The target is the 4-fold beta flower domain-containing protein of Methanococcus maripaludis.

Target sequence: MVIKLVDSEGNFYAYIDNESDNTIYLYSGEAVAYLEDNDIYGFNGKHLGWFENGVVWDHDGCKVGFSNEKTPSCKLEPVKGLKELKPLKAFKEFRPFKPLKSYSFSEISLSKFLIDGIK

Starting minibinder sequence: SAEARRRYEEVERDLAVAKRRFEARYGRRLTEGQKERVEDVFKDGLERLSERGDYSPEDIRRVVREARRIVQ

In silico complex, binder last:
Amino acid sequence: MVIKLVDSEGNFYAYIDNESDNTIYLYSGEAVAYLEDNDIYGFNGKHLGWFENGVVWDHDGCKVGFSNEKTPSCKLEPVKGLKELKPLKAFKEFRPFKPLKSYSFSEISLSKFLIDGIK
Amino acid sequence: SAEARRRYEEVERDLAVAKRRFEARYGRRLTEGQKERVEDVFKDGLERLSERGDYSPEDIRRVVREARRIVQ
């Protein structure tokens, strides 16, 4: 709803809904992650990375995804599916130290990044 | 400093193991509020023990005992 996330190829893949406790949904409506401040957690409790200044950062400080406001061109945005029930949250991992930011793109896709929080 | 970071990471590893075992044993029986309080106990334990020059397995067990009081 509020912040749409685009991968490095310009695909709309997920969105952050501030009105639903900062939950990250796929366009299917599946809830796959959530924000606590700038930290991204999977519902399995894994710390996935950070969302800062419109960029999704991985644990190597590499860019994984972007808000659509930071992306000059995007492919066609899909229609959002009905939001599914959120899973129960597992205990969160301890927050790792934030790495130095890199201007490099991550070797993992935004979809792969988010899937690690489901398993 | 590098030494302080190394100490933090050592405590973090031991408490992470303890927290995972705690979750496996008690997690299904906790309310969301209890889960948050348990997470805070482990987070506070990490901060406390990482600031000391040394810690023992007994220090880890004390953190676990603090967390168990939340379960009942």
């Amino acid at each position: 709803m509020v912040i749409k996330l685009v991968d490095s190829e310009g695909n709309f893949y997920a969105y952050i809904d501030n009105e639903s406790d900062n939950t990250i949904y796929l366009y299917s409506g599946e809830a796959v992650a959530y924000l606590e401040d700038n930290d991204i957690y999977g519902f399995n409790g894994k710390h996935l990375g950070w969302f800062e200044n419109g960029v999704v950062w991985d644990h190597d400080g590499c860019k994984v995804g972007f808000s659509n406001e930071k992306t000059p061109s995007c492919k066609l945005e899909p229609v959002k599916g009905l939001k599914e029930l959120k899973p129960l949250k597992a205990f969160k991992e301890f927050r790792p130290f934030k790495p130095l930011k890199s201007y490099s793109f991550s070797e993992i896709s935004l979809s792969k990044f988010l899937i690690d929080g489901i398993k | 400093s590098a030494e302080a970071r190394r100490r933090y990471e050592e405590v973090e590893r031991d408490l992470a193991v303890a927290k995972r075992r705690f979750e496996a044993r008690y997690g299904r029986r906790l309310t969301e509020g209890q889960k948050e309080r348990v997470e805070d106990v482990f987070k506070d334990g990490l901060e406390r023990l990482s600031e000391r020059g040394d810690y023992s397995p007994e220090d880890i067990r004390r953190v676990v005992r603090e967390a168990r009081r939340i379960v009942q």

Every verdict on binding here comes from a prediction, and the structures too are computed rather than measured.

Problem: What happens when the starting binder takes the substitutions R5E/A16P/F42Y?

Solution: The result is a large predicted loss. Originally, binder Arg5 rests against target Phe97, while Ala16 in the binder's first helix and Phe42 in its second both meet target Phe94. The candidate cannot be placed reliably on the target. Proline may distort the helix at a contact point, but the reversed charge and the added hydroxyl could also contribute.

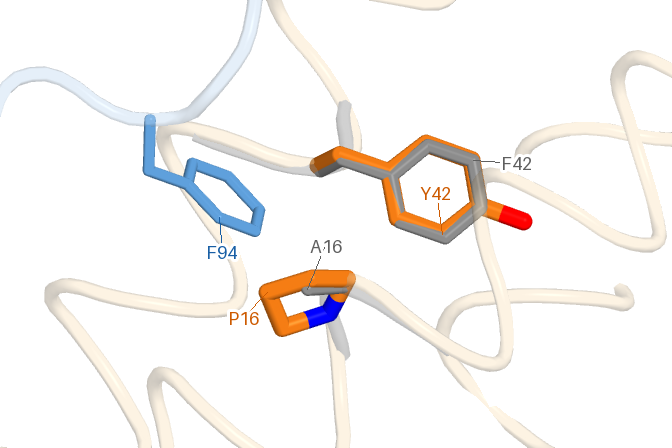
A16P/F42Y laid onto the earlier pose by target Phe94, with old side chains gray, new ones orange and target residues blue. The close-ups each come from a single predicted structure, whose polar contacts are dashed; the description keeps to bonds found in a majority of the models.

Problem: How does the starting design respond to E12D/E23P/K43L?

Solution: It is predicted to bind far worse, and no dependable arrangement emerges. Binder Glu12 normally touches target Phe94, which Lys43 only grazes, and Glu23 lies against target Phe91 and hydrogen-bonds to its backbone. Proline cannot reproduce that bond and may bend the first helix, though its effect is not isolated.

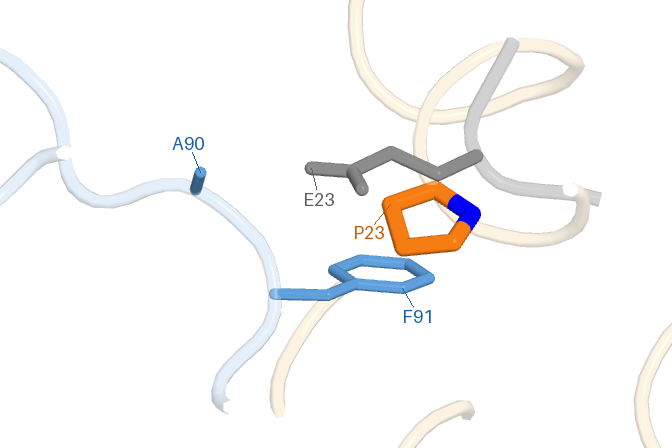
E23P superimposed on the earlier pose, beside target Ala90 and Phe91.

Problem: What does K35Y do on its own?

Solution: It makes a poorer predicted binder, so the starting design stays. Like the lysine, Tyr35 in the binder's second helix touches target Phe91, and it adds hydrogen bonds to the backbone of target Lys89, Ala90 and Phe91. However, binder Lys43 now sits near target Arg95. Repulsion between these positive charges may offset the new bonds.

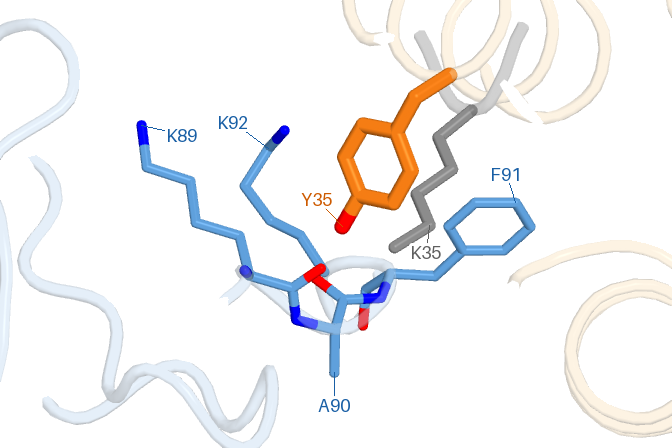
K35Y with target Lys89, Ala90, Phe91 and Lys92.

Problem: Where does E12A/K19Y/E47D stand against the starting design?

Solution: It brings a predicted gain and becomes the best design so far. In the first helix, Tyr19 keeps the lysine's contacts with target Phe91 and Phe94 and its hydrogen bond to the backbone of target Lys92. A ring plausibly suits those aromatic neighbours. Binder Ala12 scarcely reaches Phe94, and Asp47 has no lasting contact.

Elsewhere, binder Ala4 meets target Phe97, and binder Tyr8 and Lys35 bond to the target backbone at Arg95 and Lys89 respectively, while Glu23 gives up its backbone bond. No single substitution can take the credit.

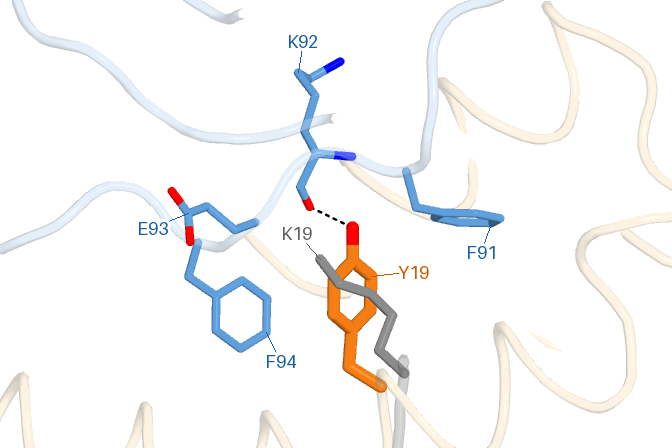
K19Y with target Phe91, Lys92, Glu93 and Phe94.

Problem: Building on that design, what comes of A12F/L30M/K35F?

Solution: Predicted binding is far worse, with no trustworthy model of the complex. Before the change, Leu30 in the binder's loop and Lys35 both touch target Phe91. Phenylalanine at 35 cannot make the lysine's hydrogen bond to the target backbone, and the new rings may crowd the interface.

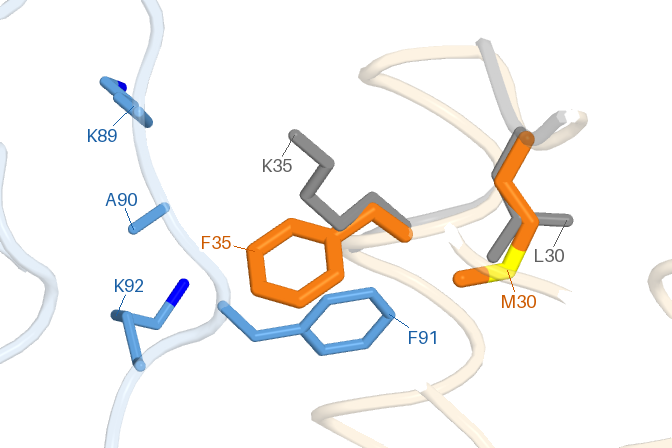
L30M/K35F overlaid on the earlier pose, with target Lys89 through Lys92.

Problem: Suppose the second helix receives E36R/F42E/L46K. What follows?

Solution: A large predicted loss follows, and the binder's placement becomes uncertain. Binder Glu36 has no steady partner, but Phe42 and Leu46 both press against target Phe94. Putting charges in their place probably spoils a hydrophobic surface, since charged groups are costly to shield from water.

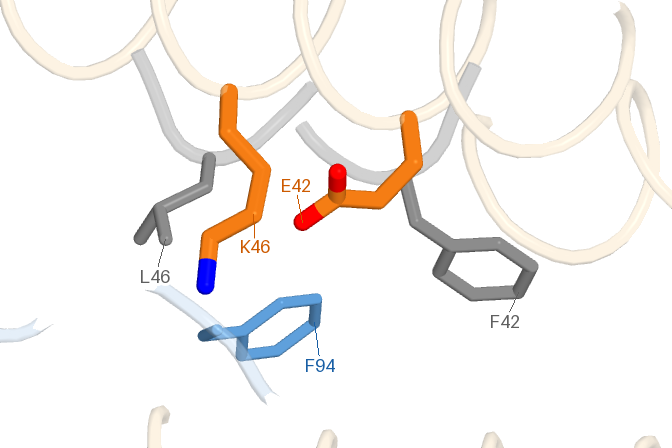
F42E/L46K set onto the earlier pose around target Phe94.

Problem: And if the first helix receives A4E/Y8R/Y19L?

Solution: This candidate is a far poorer predicted binder. Binder Ala4 and Tyr8 normally cover target Phe97, with Tyr8 also touching target Pro96 and bonding to the Arg95 backbone. Glu4 and Arg8 keep none of this. The binder shifts, and of the tyrosine's partners Leu19 retains only target Phe94. Charges seem ill suited to the Phe97 patch, although the leucine may share the blame.

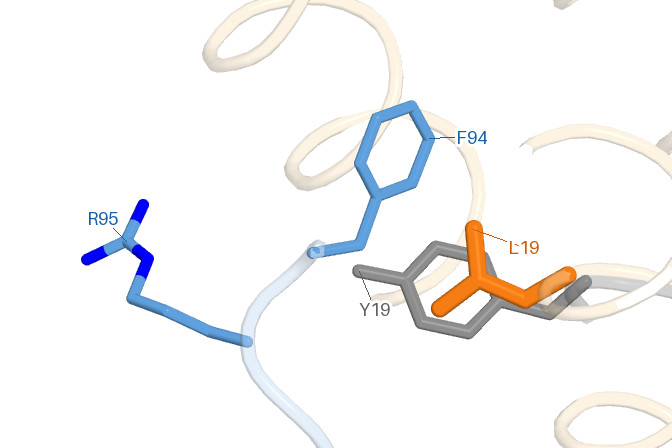
Y19L near target Phe94 and Arg95, with the old binder laid onto the new pose.

Problem: What is the effect of Y19M alone?

Solution: Predicted binding is about the same, and Tyr19 is kept. Methionine still touches target Phe91 and Phe94 but makes no hydrogen bond to the Lys92 backbone. Binder Arg20, Phe22 and Glu23 pick up contacts as Ala4 and Tyr8 lose some. This suggests that reaching both rings matters more than the bond, or that the new contacts compensate.

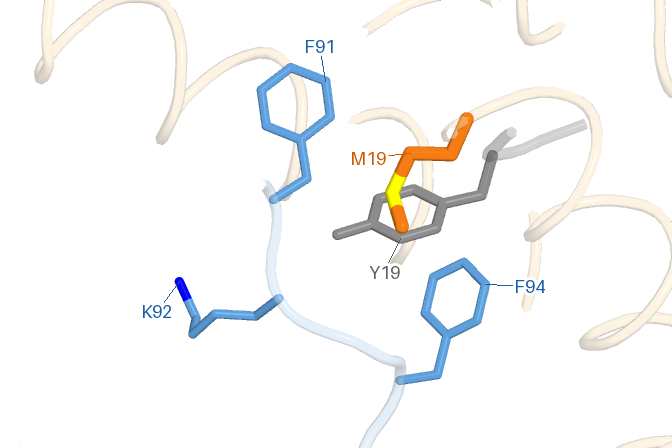
Y19M with target Phe91, Lys92 and Phe94.

Problem: How does S1W/R5G/L15Q fare?

Solution: It is predicted to bind far worse. The binder adopts a different pose, in which neither Trp1 nor Gly5 holds target Phe97. Binder Leu15 lies against target Phe94, whereas Gln15 merely brushes target Leu100. Losing side-chain packing at both rings is a likely cause, and glycine may also loosen the helix.

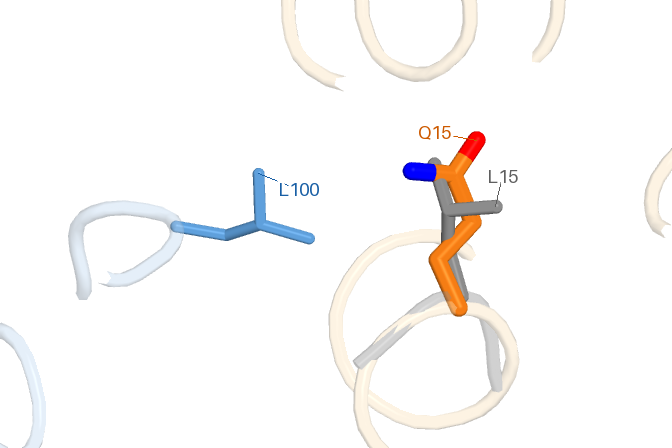
L15Q near target Leu100, with the old binder superimposed on the new pose.

Problem: What should we expect from K35Q?

Solution: The candidate is a better predicted binder, and the substitution is carried forward. Gln35 preserves the contact with target Phe91 and the hydrogen bond to the Lys89 backbone, then adds one to the backbone of target Ala90. A slim amide that can both donate and accept hydrogen bonds appears to suit this exposed backbone, even though binder Asp40 now approaches the similarly charged target Glu36. Tyrosine also bonds here yet gives a predicted loss, so bonds alone cannot be the explanation.

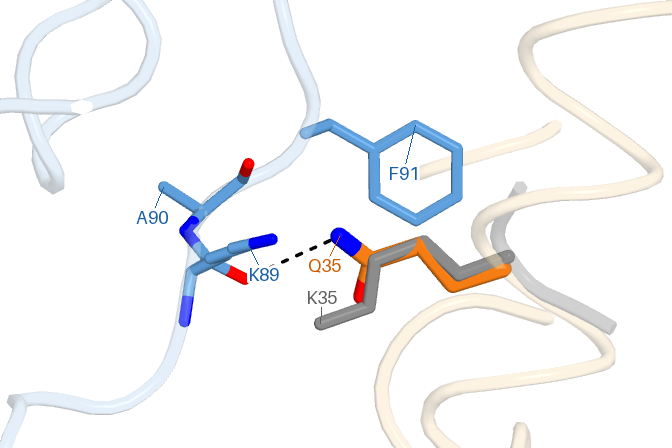
K35Q with target Lys89, Ala90 and Phe91.

Problem: With Gln35 in place, what does E51A do?

Solution: It leaves predicted binding essentially unchanged and is not adopted. Neither glutamate nor alanine at this second-helix position engages the target steadily, which probably explains the indifference.

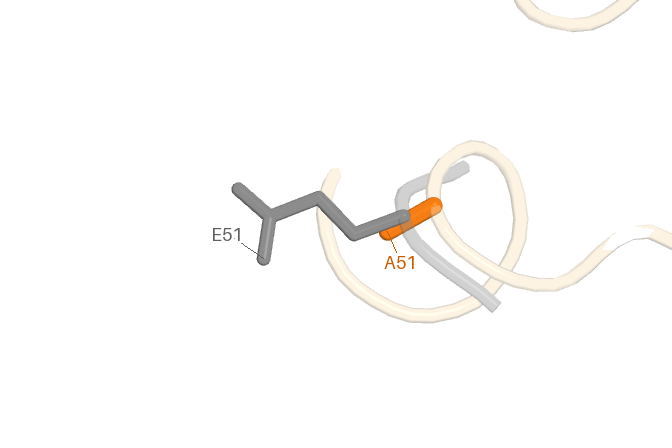
E51A, with no target residue near enough to draw.

Problem: How does Y8K/Y19P/E39Q compare with the best design so far?

Solution: It shows a large predicted loss and has no reliable bound position. The substitutions remove the binder tyrosines that cover target Phe91, Phe94 and Phe97, and neutralize binder Glu39, which forms a salt bridge with target Lys92. Any of these changes, or the proline's strain on the helix, could be responsible.

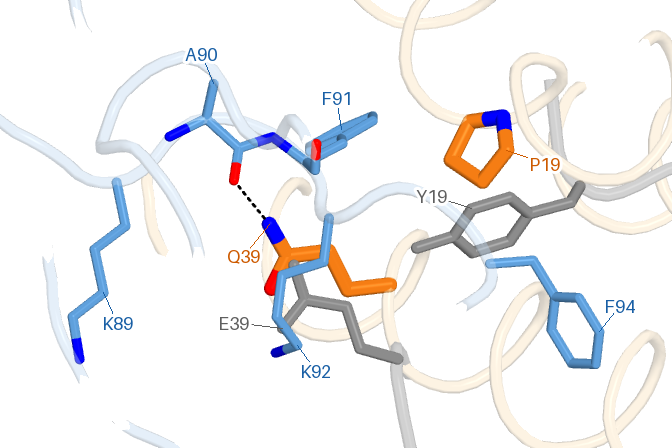
Y19P/E39Q with target Lys89 through Lys92 and Phe94.

Problem: What becomes of the binder with V17P/K43Q/G45A?

Solution: It is predicted to bind better and takes over as the best design so far. Binder Lys43 holds a positive charge near target Arg95, whereas Gln43 lies along that arginine and hydrogen-bonds to its backbone. Binder Tyr8 also gains contact with Arg95, Asp40 is no longer close to target Glu36, and Ala16 leaves target Phe94.

Exchanging repulsion for a hydrogen bond is an appealing explanation, but Pro17 and Ala45, though without steady target contacts, may adjust the helices. Notice that a helical proline is tolerated here.

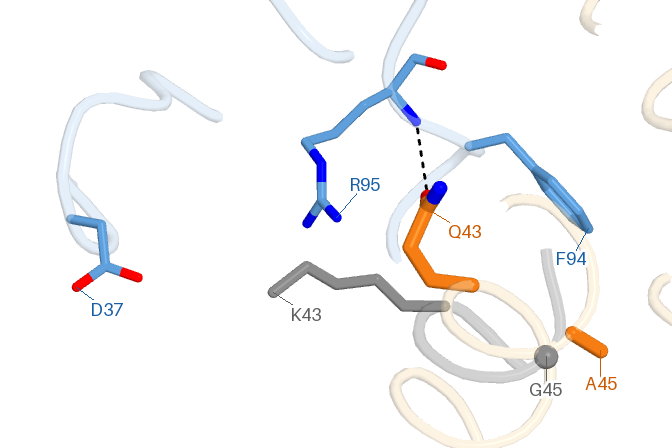
K43Q/G45A with target Asp37, Phe94 and Arg95.

Problem: Each substitution in R5K/E39D/D47E preserves charge. What is the outcome?

Solution: The outcome is a large predicted loss. Binder Lys5 still meets target Phe97, and Glu47 maintains the salt bridge that Asp47 by now makes with target Arg95. The shorter Asp39 keeps its bond to the backbone of target Lys92, but loses the salt bridge to that residue and the contact with Phe91. Binder Tyr8 also stops leaning on Arg95. Reach at position 39 therefore looks important, although it is not tested alone.

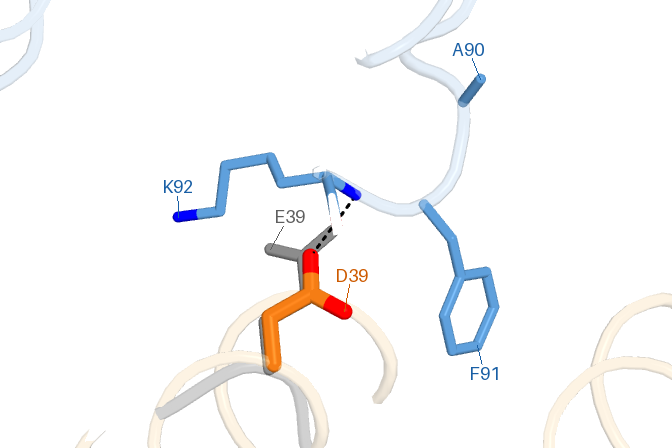
E39D with target Ala90, Phe91 and Lys92.

Problem: What does L30V do in the binder's loop?

Solution: The candidate is predicted to bind about equally well, and Leu30 stays. Valine still reaches target Phe91, so a smaller hydrophobic side chain seems sufficient. Binder Tyr8 loses its packing against target Arg95 here too, which suggests that this contact is dispensable.

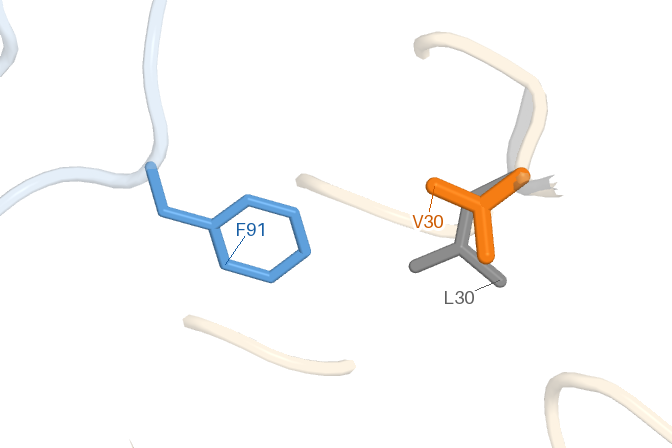
L30V beside target Phe91.

Problem: Where does E39Q/F42I/D47L leave the design?

Solution: It becomes a far poorer predicted binder. Gln39 retains contact with target Phe91 and the Lys92 backbone, and Ile42 still touches target Phe94, but the salt bridges to target Lys92 and Arg95 both vanish. Binder Ala4, Tyr8 and Gln35 also lose contacts. New bonds from binder Arg20 and Glu23 to the Phe91 backbone apparently cannot make up for these losses, among which the charge pairs are leading suspects.

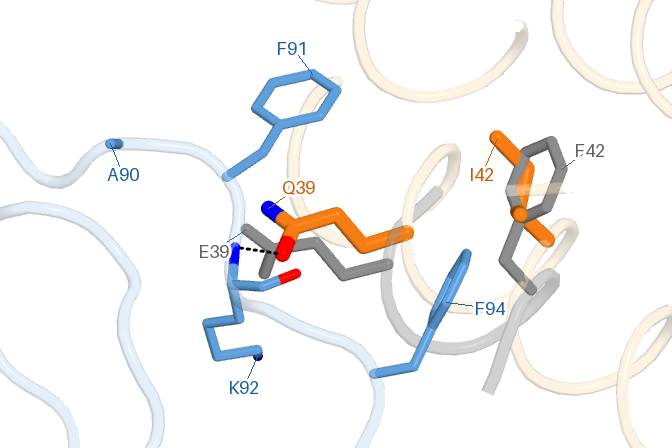
E39Q/F42I with target Ala90, Phe91, Lys92 and Phe94.

Problem: What does the single substitution Q43G bring?

Solution: It brings a predicted loss. Glycine gives up both the packing against target Arg95 and the hydrogen bond to its backbone. This isolated change supports a contribution from binder Gln43, though glycine's flexibility may also weaken the second helix.

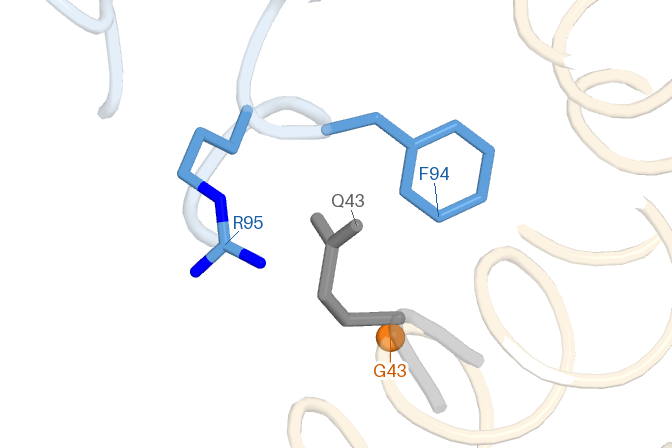
Q43G with target Phe94 and Arg95.

Problem: How does the best design so far take E23K/E32A/L46A?

Solution: It is predicted to bind worse. Binder Lys23 still touches target Phe91, and Ala46 still touches target Phe94. Position 32 loses only a glancing contact with target Lys89, while binder Tyr8 parts from target Pro96. The contacts do not clearly explain the result, though alanine presumably covers less of Phe94 than leucine does.

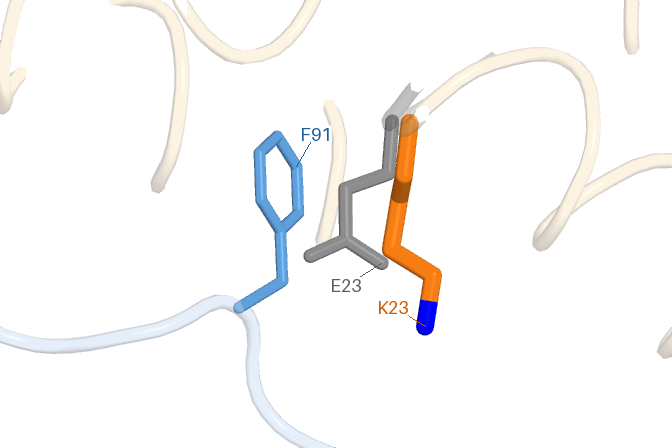
E23K beside target Phe91.

Problem: What results from E23W/V38M/E39W?

Solution: Predicted binding is far worse, and no convincing complex forms in the model. Binder Glu23, Val38 and Glu39 all border target Phe91. Enlarging them together probably overfills the space around that ring, and tryptophan cannot replace the salt bridge to target Lys92.

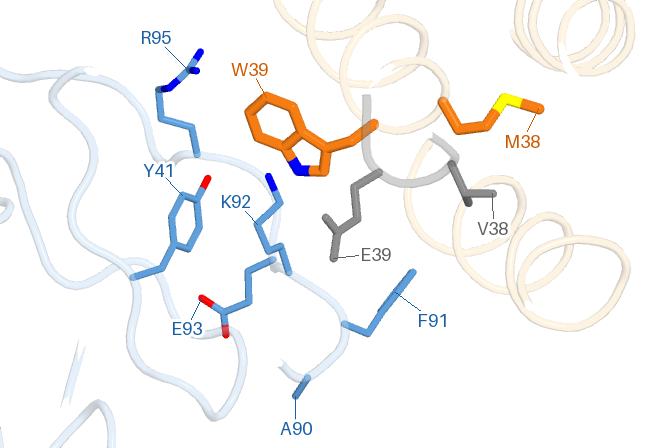
V38M/E39W laid onto the earlier pose, with target Tyr41, Ala90 through Glu93, and Arg95.

The best design overall carries E12A/V17P/K19Y/K35Q/K43Q/G45A/E47D. It is predicted to bind far better than the starting design, and its interface is modelled with confidence, although binder Glu36 lies near the like charge of target Glu36.

Final sequence: SAEARRRYEEVARDLAPAYRRFEARYGRRLTEGQQERVEDVFQDALDRLSERGDYSPEDIRRVVREARRIVQ

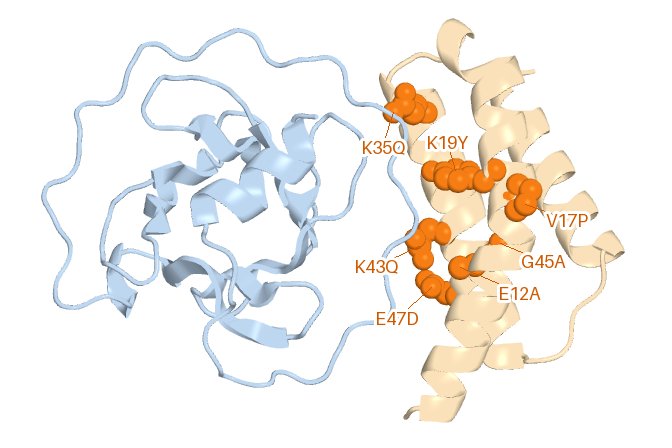
The whole final complex, with the target pale blue, the binder pale orange and side chains that differ from the start as orange spheres.

What, then, does this target want from a binder? The predictions favor nonpolar cover for the phenylalanines of its loop from Lys89 to Phe97. Target Phe91 is enclosed by binder Glu23, Val38, Gln35, Glu39 and a leucine or valine at 30. Target Phe94 takes the hydrophobic Leu15, Phe42 and Leu46, while target Phe97 takes Ala4, Arg5 and Tyr8. Binder position 19 spans Phe91 and Phe94, with tyrosine and methionine serving about equally.

Around those rings, the predictions favor side chains that bond to the loop's backbone, particularly glutamines at binder positions 35 and 43. They also favor acids facing the target's positive charges: glutamate at 39, long enough to pair with target Lys92, and, less certainly, an acid at 47 for target Arg95.

They argue against tyrosine at binder position 35 and glycine at 43. With less certainty, because the substitutions come in groups, they also discourage new charges at the hydrophobic contacts, a positive charge beside target Arg95, extra bulk around target Phe91, shortening or neutralizing binder Glu39, and proline at helical positions that touch the target.